# A nanobody against a helical patch of a DRTGG domain

A methionine on one of the target's helices lay at the heart of the site, in a hydrophobic patch bordered by charged side chains and exposed backbone. The target was a DRTGG domain protein from Bacteria candidate phyla, and the sequence used may represent just one domain of it.

Target sequence: MNKFTVETVKNLIPCKECYVVEPERCVSSICASDLMSEVLIIAQKDGIIVTNLLNIQTIRTAEMVEASAIVFVRGKKPTKEMVELAKKSGISIYVTDKGMFETCGMLYEKGLSMLI

Starting nanobody: QVQLQESGGGLVQAGGSLRLSCAASGSTSGIKAMGWYRQAPGKEREQVAGIRVTGRTFYADSVKGRFTISRDNDTVYLQMNSLKPEDTAVYYCAAYSDAPESGSALYDYWGQGTQVTVSS

Computed backbone of the complex, before any changes:
Amino acid sequence: MNKFTVETVKNLIPCKECYVVEPERCVSSICASDLMSEVLIIAQKDGIIVTNLLNIQTIRTAEMVEASAIVFVRGKKPTKEMVELAKKSGISIYVTDKGMFETCGMLYEKGLSMLI
Amino acid sequence: QVQLQESGGGLVQAGGSLRLSCAASGSTSGIKAMGWYRQAPGKEREQVAGIRVTGRTFYADSVKGRFTISRDNDTVYLQMNSLKPEDTAVYYCAAYSDAPESGSALYDYWGQGTQVTVSS
């Protein structure tokens, strides 16, 4: 069984670190969705949220589900307000130039999965 | 539209308990999560506890073991035990809802707030 942490996410996908907090915090699953109501239903604690939705509500949703990290796809960068909220909530933010399908595929190959 | 009404705030001595209530009304069928935030004087608003439509809950580290969030229909409760002066704040109820036209994001709705004061 592979154990992943926030610190090791950079080895899972080609990404940039917008903000990293609590580098030893677990990362055990992914939830890939642009629909935040779906994230609230299915996301697991200590997961990664993978999304196109560049919105402050994405950070608030991540806080509610106790996500360890968010990966924004297609090179989308969060605003300062989003980063500040994530910092207070203990949520790391990564950005990848890859699209949703490729990002999810890479995470899945490394041993992360989503329970639906 | 969703309307939120908080109640149950007040003055309590350290070590005491209070129970906050938040009743949601209006177009409540789209609510996917509800929770409590608080704001102390001179500080930023912070999340205290939340409950998802699935029943799963979240608590800030500062309140774990002391506060319990629960829901009965469209009313959410926050049971606050072993209160400390540091818990003094205005407590706000929030609801996160989808709407038929919302697309990807949630709408957030907020109550007016209820004061909790914990004296030493």

All structures and binding outcomes described here were predicted by computer, not measured. Residues are numbered sequentially along each chain, without an antibody numbering scheme. Each variant was made from the best design so far, the incumbent, and compared with it.

## CDR2 and CDR3 around the hydrophobic patch

In the starting model, that methionine, Met64, touched the binder's Ala33 in CDR1, Arg52 in CDR2 and Tyr96 in CDR3.

The first variant changed arginine 52 to serine and underperformed in silico. Arg52 had donated hydrogen bonds to the backbone of target Leu40 and Ala43 while resting against Leu40, Met64 and Val65. The variant could not be placed reliably on the target. Serine was probably too short either to cover the patch or to reach the backbone beyond it.

Mutating aspartate 98 to tyrosine and glycine 103 to phenylalanine weakened predicted binding. In CDR3, Asp98 had only grazed target Ser37, and Gly103 target Leu35. The aromatic rings may have crowded the interface or reshaped the loop, but no dependable model emerged to show this.Of these two variants, only the serine substitution tied its result to a single position, and Arg52 was retained.

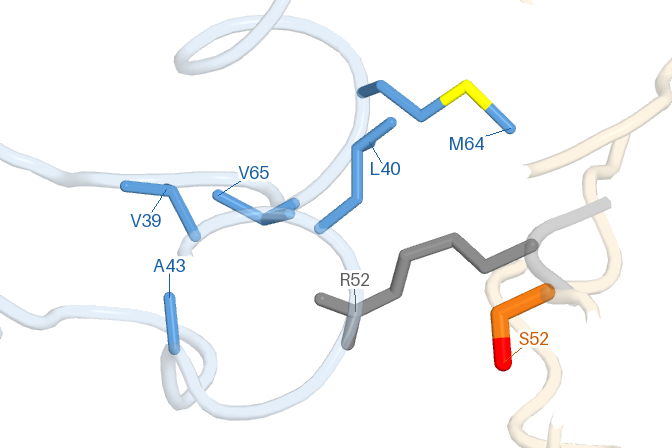
Arginine 52 to serine near target Leu40, Ala43, Met64 and Val65, with the old side chain in gray, the new in orange and target residues in blue. Each close-up shows one of several predicted models, with close polar atoms joined by dashes; the text goes by what most predictions agree on, which may be fewer bonds.

The aromatic pair was also discarded, with the separate effect of each ring unknown.

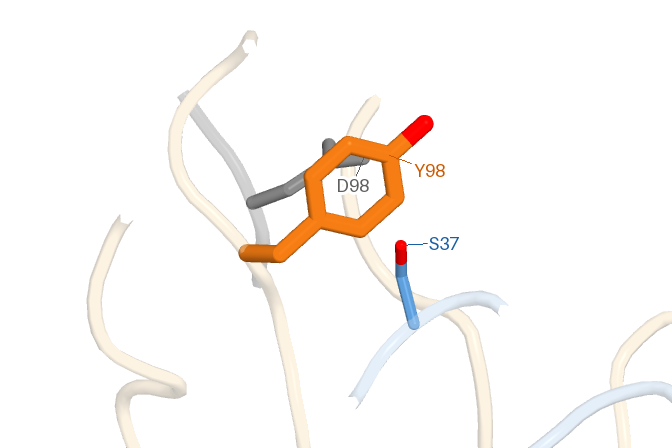
Aspartate 98 to tyrosine beside target Ser37.

For leucine 106 to serine, the predicted effect was negative. This CDR3 leucine had nestled against target Met36, Ser37 and Leu40, and without it the binding geometry was uncertain. A small polar side chain presumably could not replace its hydrophobic packing.

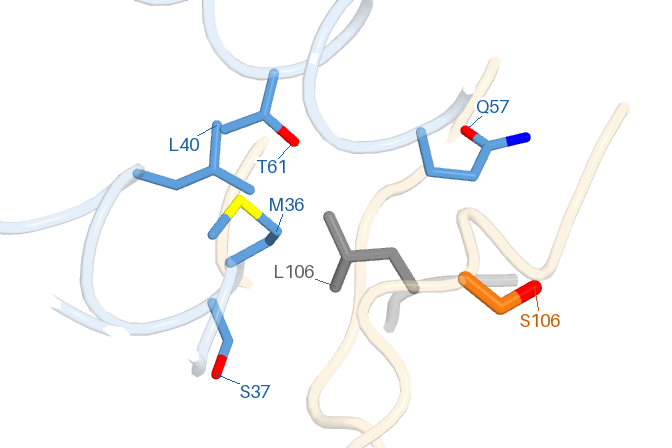
Leucine 106 to serine, with target Met36, Ser37, Leu40, Gln57 and Thr61.

A variant combining lysine 32 to valine, tyrosine 96 to leucine and serine 104 to alanine underperformed in silico. Lys32 had leaned on target Ser37, and Tyr96 on target Met64. Ser104 had touched target Leu53, hydrogen-bonded to the backbone of Asp34 and paired its own backbone with that of Met36. With no trustworthy pose, the loss could not be traced to any one mutation.

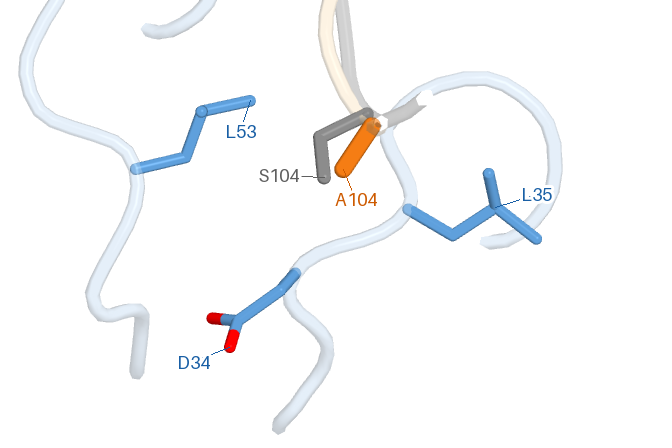
Serine 104 to alanine near target Asp34, Leu35 and Leu53.

Arginine 52 to phenylalanine, alanine 105 to phenylalanine and leucine 106 to isoleucine together gave weaker predicted binding. Ala105 had merely brushed target Leu53 and Asn55, whereas Arg52 and Leu106 had both pressed on target Leu40. The new contacts were unresolved. Phenylalanine lacks arginine's hydrogen-bond donors and isoleucine branches closer to the backbone than leucine, so several causes were plausible.

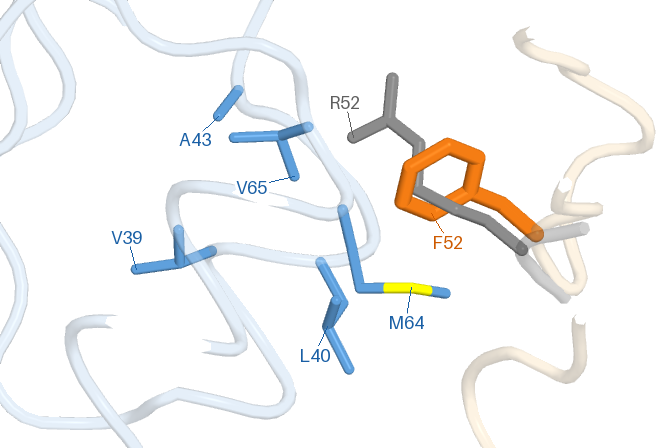
Arginine 52 to phenylalanine, with target Leu40, Ala43, Met64 and Val65.

## The CDR3 turn and its neighbouring loops

Changing serine 102 to isoleucine left predicted binding about the same. Ser102, in CDR3, had made no lasting contact with the target, which may explain the tolerance, although the variant's placement was uncertain. The starting design remained the incumbent.

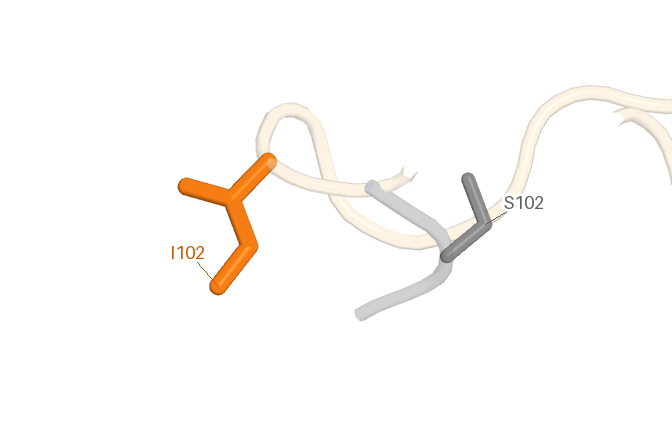
Serine 102 to isoleucine, laid onto the earlier design's pose, with no target residue close enough to draw.

The variant carrying glycine 30 to serine and serine 104 to glycine outperformed the incumbent in silico, and both mutations were carried forward. Position 30, in CDR1, had no steady partner before or after. Gly104 kept the backbone hydrogen bond with target Met36 but gave up serine's contacts with Asp34 and Leu53, and binder Ala33 lost its contact with target Leu40. The contacts therefore did not explain the gain. Glycine may have let the turn adopt a more relaxed shape, but neither mutation was tested alone.

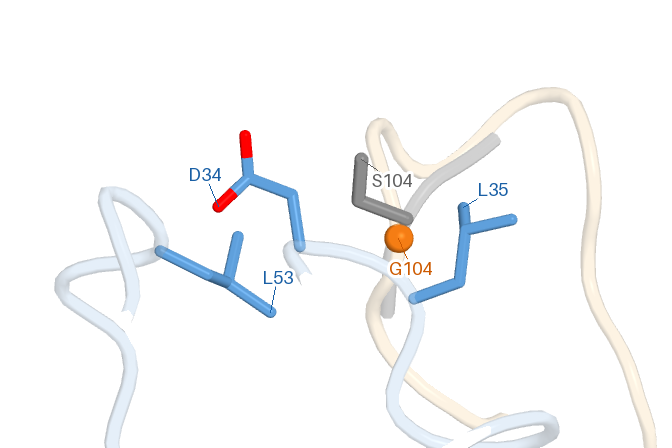
Serine 104 to glycine near target Asp34, Leu35 and Leu53.

Glycine 103 to tyrosine with leucine 106 to serine had a strongly negative predicted effect. Gly103 had skimmed target Asp34 and Leu53, while Leu106 still covered target Met36, Ser37 and Leu40. No convincing complex resulted. Serine at 106 had already been unfavourable alone, and a bulky residue in the turn may have added to the cost.

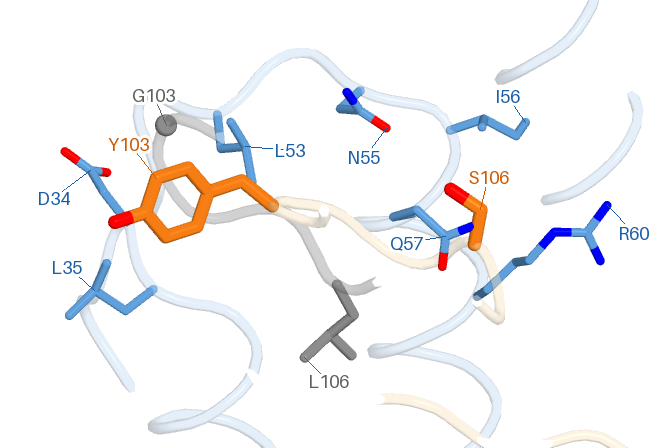
Leucine 106 to serine and glycine 103 to tyrosine, laid onto the earlier design's pose, near target Asp34, Leu53, Asn55 and Gln57.

With threonine 54 to asparagine, phenylalanine 58 to lysine and aspartate 98 to isoleucine, predicted binding was much weaker. In CDR2, Thr54 had rested on target Ile41 and Phe58 on target Glu66. In this incumbent, Asp98 had also hydrogen-bonded to target Ser37, which an isoleucine side chain cannot do. The variant had no reliable pose, and the three effects could not be separated.

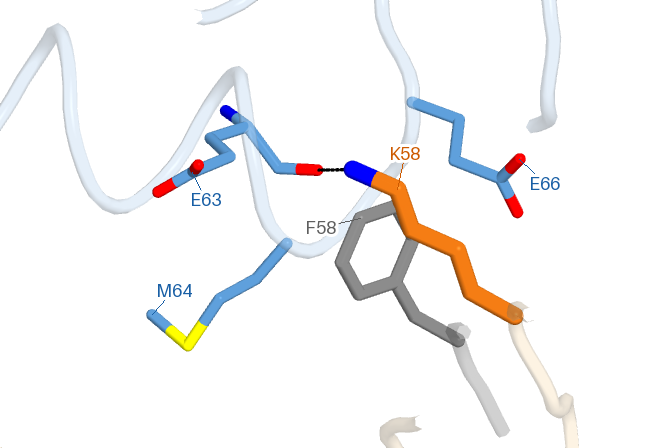
Phenylalanine 58 to lysine beside target Glu63, Met64 and Glu66.

Pairing alanine 33 to isoleucine with glycine 104 to glutamate produced a variant that underperformed badly in silico. Ala33 had sat against target Met64, and Gly104 against the backbone of target Met36. The new arrangement was unclear, but either larger side chain might have lacked room, and the glutamate might have been repelled by target Asp34.

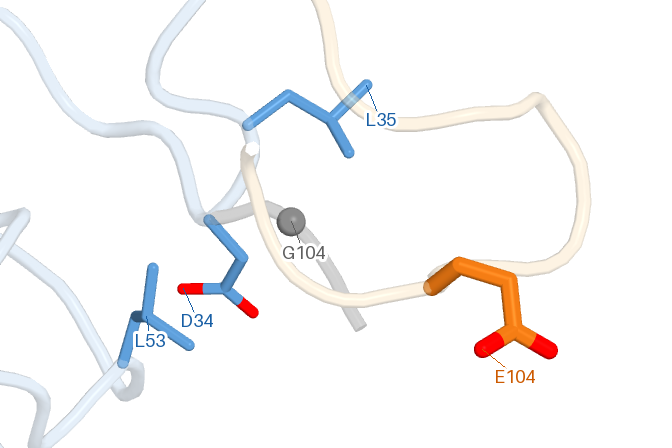
Glycine 104 to glutamate, laid onto the earlier design's pose, near target Asp34, Leu35 and Leu53.

## The target surface from Gln57 to Glu66

On its own, phenylalanine 58 to lysine strengthened predicted binding, and this variant became the incumbent. Phe58 had packed only against target Glu66. Lys58 kept that contact, reached target Met64 and hydrogen-bonded to the backbone of Glu63. A flexible hydrocarbon chain with a positive tip appeared to suit this boundary between hydrophobic and acidic surface. The earlier loss with Lys58 thus probably arose from its companion mutations.

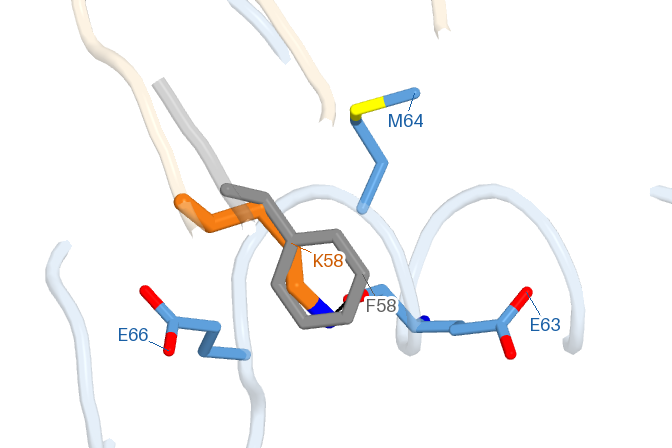
Phenylalanine 58 to lysine, with target Glu63, Met64 and Glu66.

Arginine 52 to phenylalanine, lysine 58 to leucine and leucine 106 to serine made predicted binding far weaker. Phe52 still covered target Leu40, Met64 and Val65 but lost the hydrogen bonds to the backbone. Leu58 touched only target Glu66, and Ser106 traded leucine's packing for a hydrogen bond to target Thr61. Elsewhere, binder Lys32 gained a contact with target Leu40, while binder Gln47 and Thr54 parted from target Glu63 and Ile41, respectively. The new contacts apparently fell well short of replacing the old.

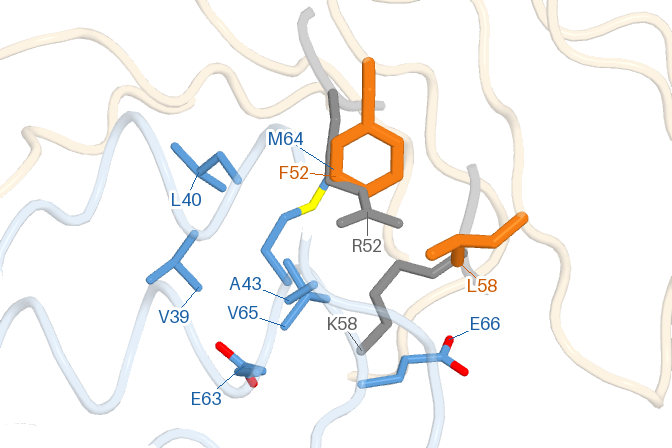
Arginine 52 to phenylalanine and lysine 58 to leucine, near target Leu40, Ala43, Glu63, Met64 and Glu66.

For tyrosine 96 to leucine, glycine 103 to proline and tyrosine 107 to aspartate, the predicted effect was positive, and all three CDR3 mutations were kept. Tyr96 had by then been lying against target Arg60 and Met64, whereas Leu96 retained only Arg60. Pro103 lost glycine's faint contacts with target Asp34 and Leu53. Asp107 lightly touched target Gln57, where the tyrosine had had no steady partner. These contacts offered no clear explanation. Proline may have stiffened the loop, or aspartate may have complemented the charge of target Arg60, but no single mutation could be credited.

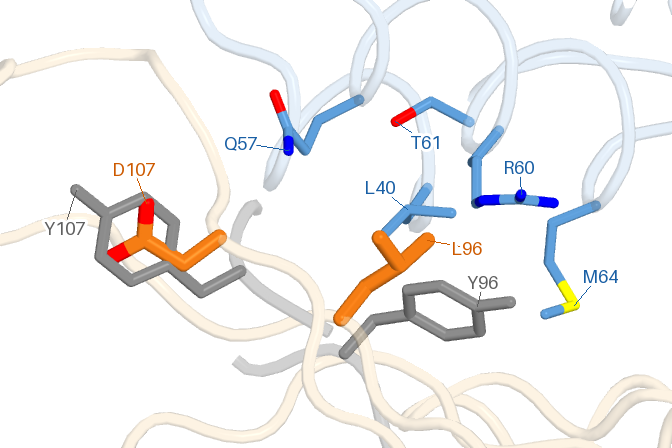
Tyrosine 96 to leucine and tyrosine 107 to aspartate, with target Gln57, Arg60, Thr61 and Met64.

The combination of lysine 32 to threonine, arginine 52 to leucine and lysine 58 to histidine underperformed in silico. Lys32 had packed against target Ser37, but Thr32 only grazed Ser37 and Leu40. Leu52 stayed on target Leu40 and Met64, and His58 on target Glu66, yet both positions lost their hydrogen bonds to the backbone. Binder Arg56 gained one to the backbone of target Val65, while binder Ala33 left Met64. The result again suggested that packing alone was insufficient at positions 52 and 58.

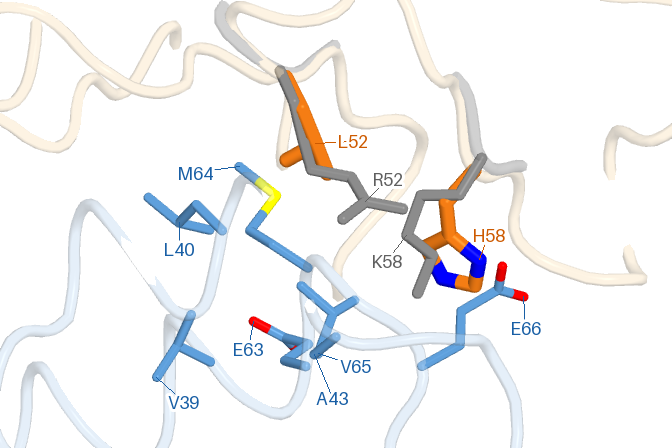
Arginine 52 to leucine and lysine 58 to histidine, near target Leu40, Ala43, Glu63, Met64 and Glu66.

## The flanks of CDR2 and CDR1

Valine 53 to isoleucine was neutral in silico and was not adopted. Both side chains made only glancing contact with target Ile41, so the added carbon in CDR2 seemed to find nothing more to cover.

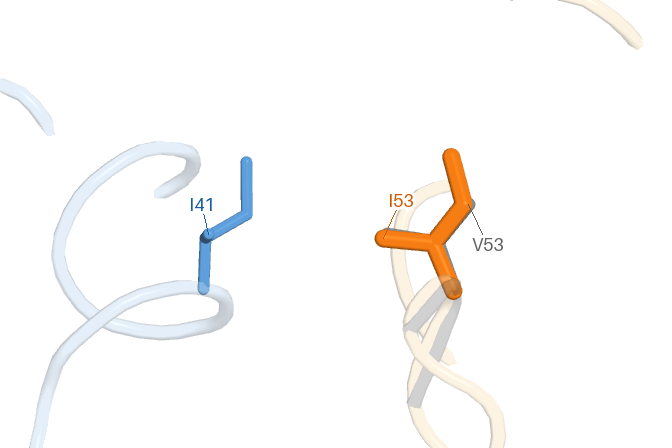
Valine 53 to isoleucine beside target Ile41.

After the mutation of isoleucine 51 to tryptophan, predicted binding was essentially unchanged, and the incumbent stood. Either CDR2 residue scarcely reached target Met64. A salt bridge between binder Asp108 and target Arg60 disappeared without an evident net cost.

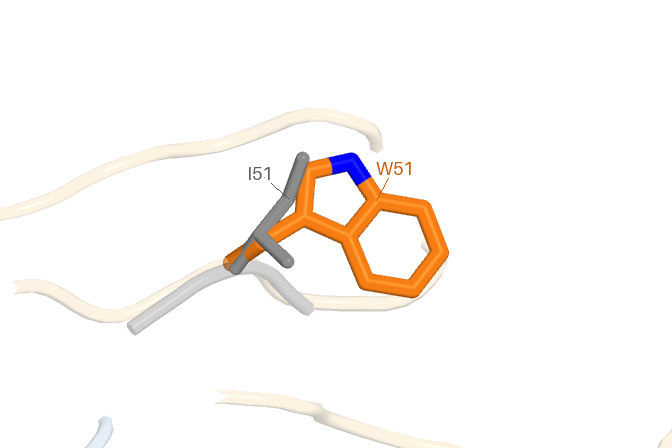
Isoleucine 51 to tryptophan, with no target residue close enough to draw.

The methionine 34 to tryptophan variant performed about as well as the incumbent in silico and did not replace it. Contact with target Met64 was marginal before and after. This CDR1 position usually points into the nanobody's core, which may be why a larger ring added nothing at the interface.

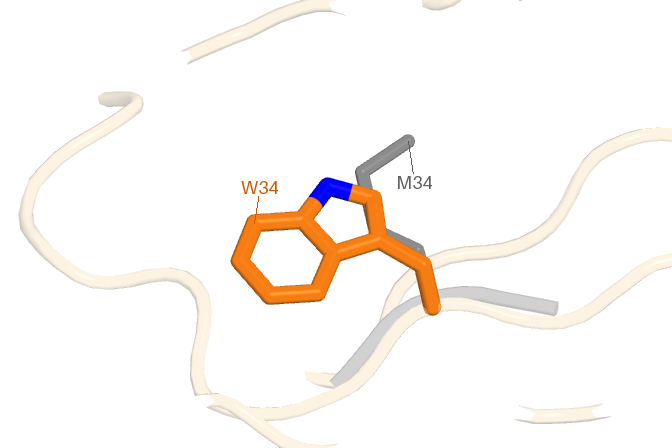
Methionine 34 to tryptophan, with no target residue near enough to show.

## The interface as a whole

The best design overall carried glycine 30 to serine, phenylalanine 58 to lysine, tyrosine 96 to leucine, glycine 103 to proline, serine 104 to glycine and tyrosine 107 to aspartate. It far outperformed the starting nanobody in silico, and its interface was predicted with moderate confidence.

Final nanobody: QVQLQESGGGLVQAGGSLRLSCAASGSTSSIKAMGWYRQAPGKEREQVAGIRVTGRTKYADSVKGRFTISRDNDTVYLQMNSLKPEDTAVYYCAALSDAPESPGALDDYWGQGTQVTVSS

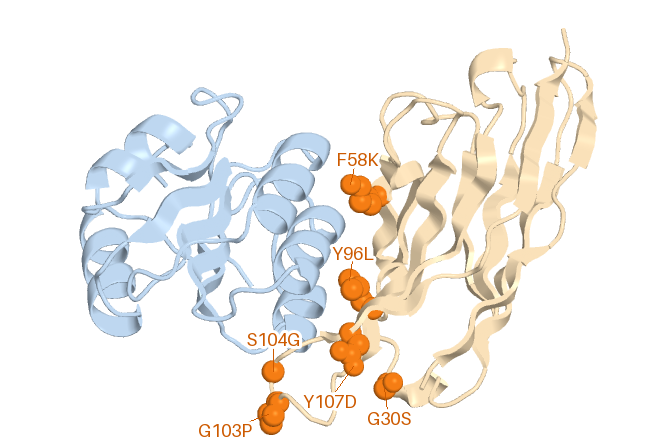
The whole final complex, with the target in pale blue, the binder in pale orange and the side chains that differ from the start as orange spheres.

The predictions favored a binder that covered the target's hydrophobic patch while hydrogen-bonding to the backbone around it. Long, basic side chains in CDR2 did both, Arg52 near target Leu40 and Ala43, and Lys58 near target Glu63 and Met64. In CDR3, the favored residues were a hydrophobic Leu106 against target Met36 and Leu40 and, on less direct evidence, a glycine at 104 paired with the backbone of Met36.

Around this core, the final model placed binder Asp108 against target Gln57 and Arg60, and binder Leu96 and Trp110 on Arg60. Framework Tyr37 and Gln47 met target Glu63, and framework Glu44 formed a salt bridge with target Lys88. None of these peripheral positions was tested individually.

The predictions argued most directly against serine at 52 or 106. Combinations that put purely hydrophobic residues at 52, added aromatic bulk at 103, replaced Asp98, or enlarged 33 and 104 were also disfavored, while larger side chains at 34, 51, 53 and 102 brought no predicted benefit.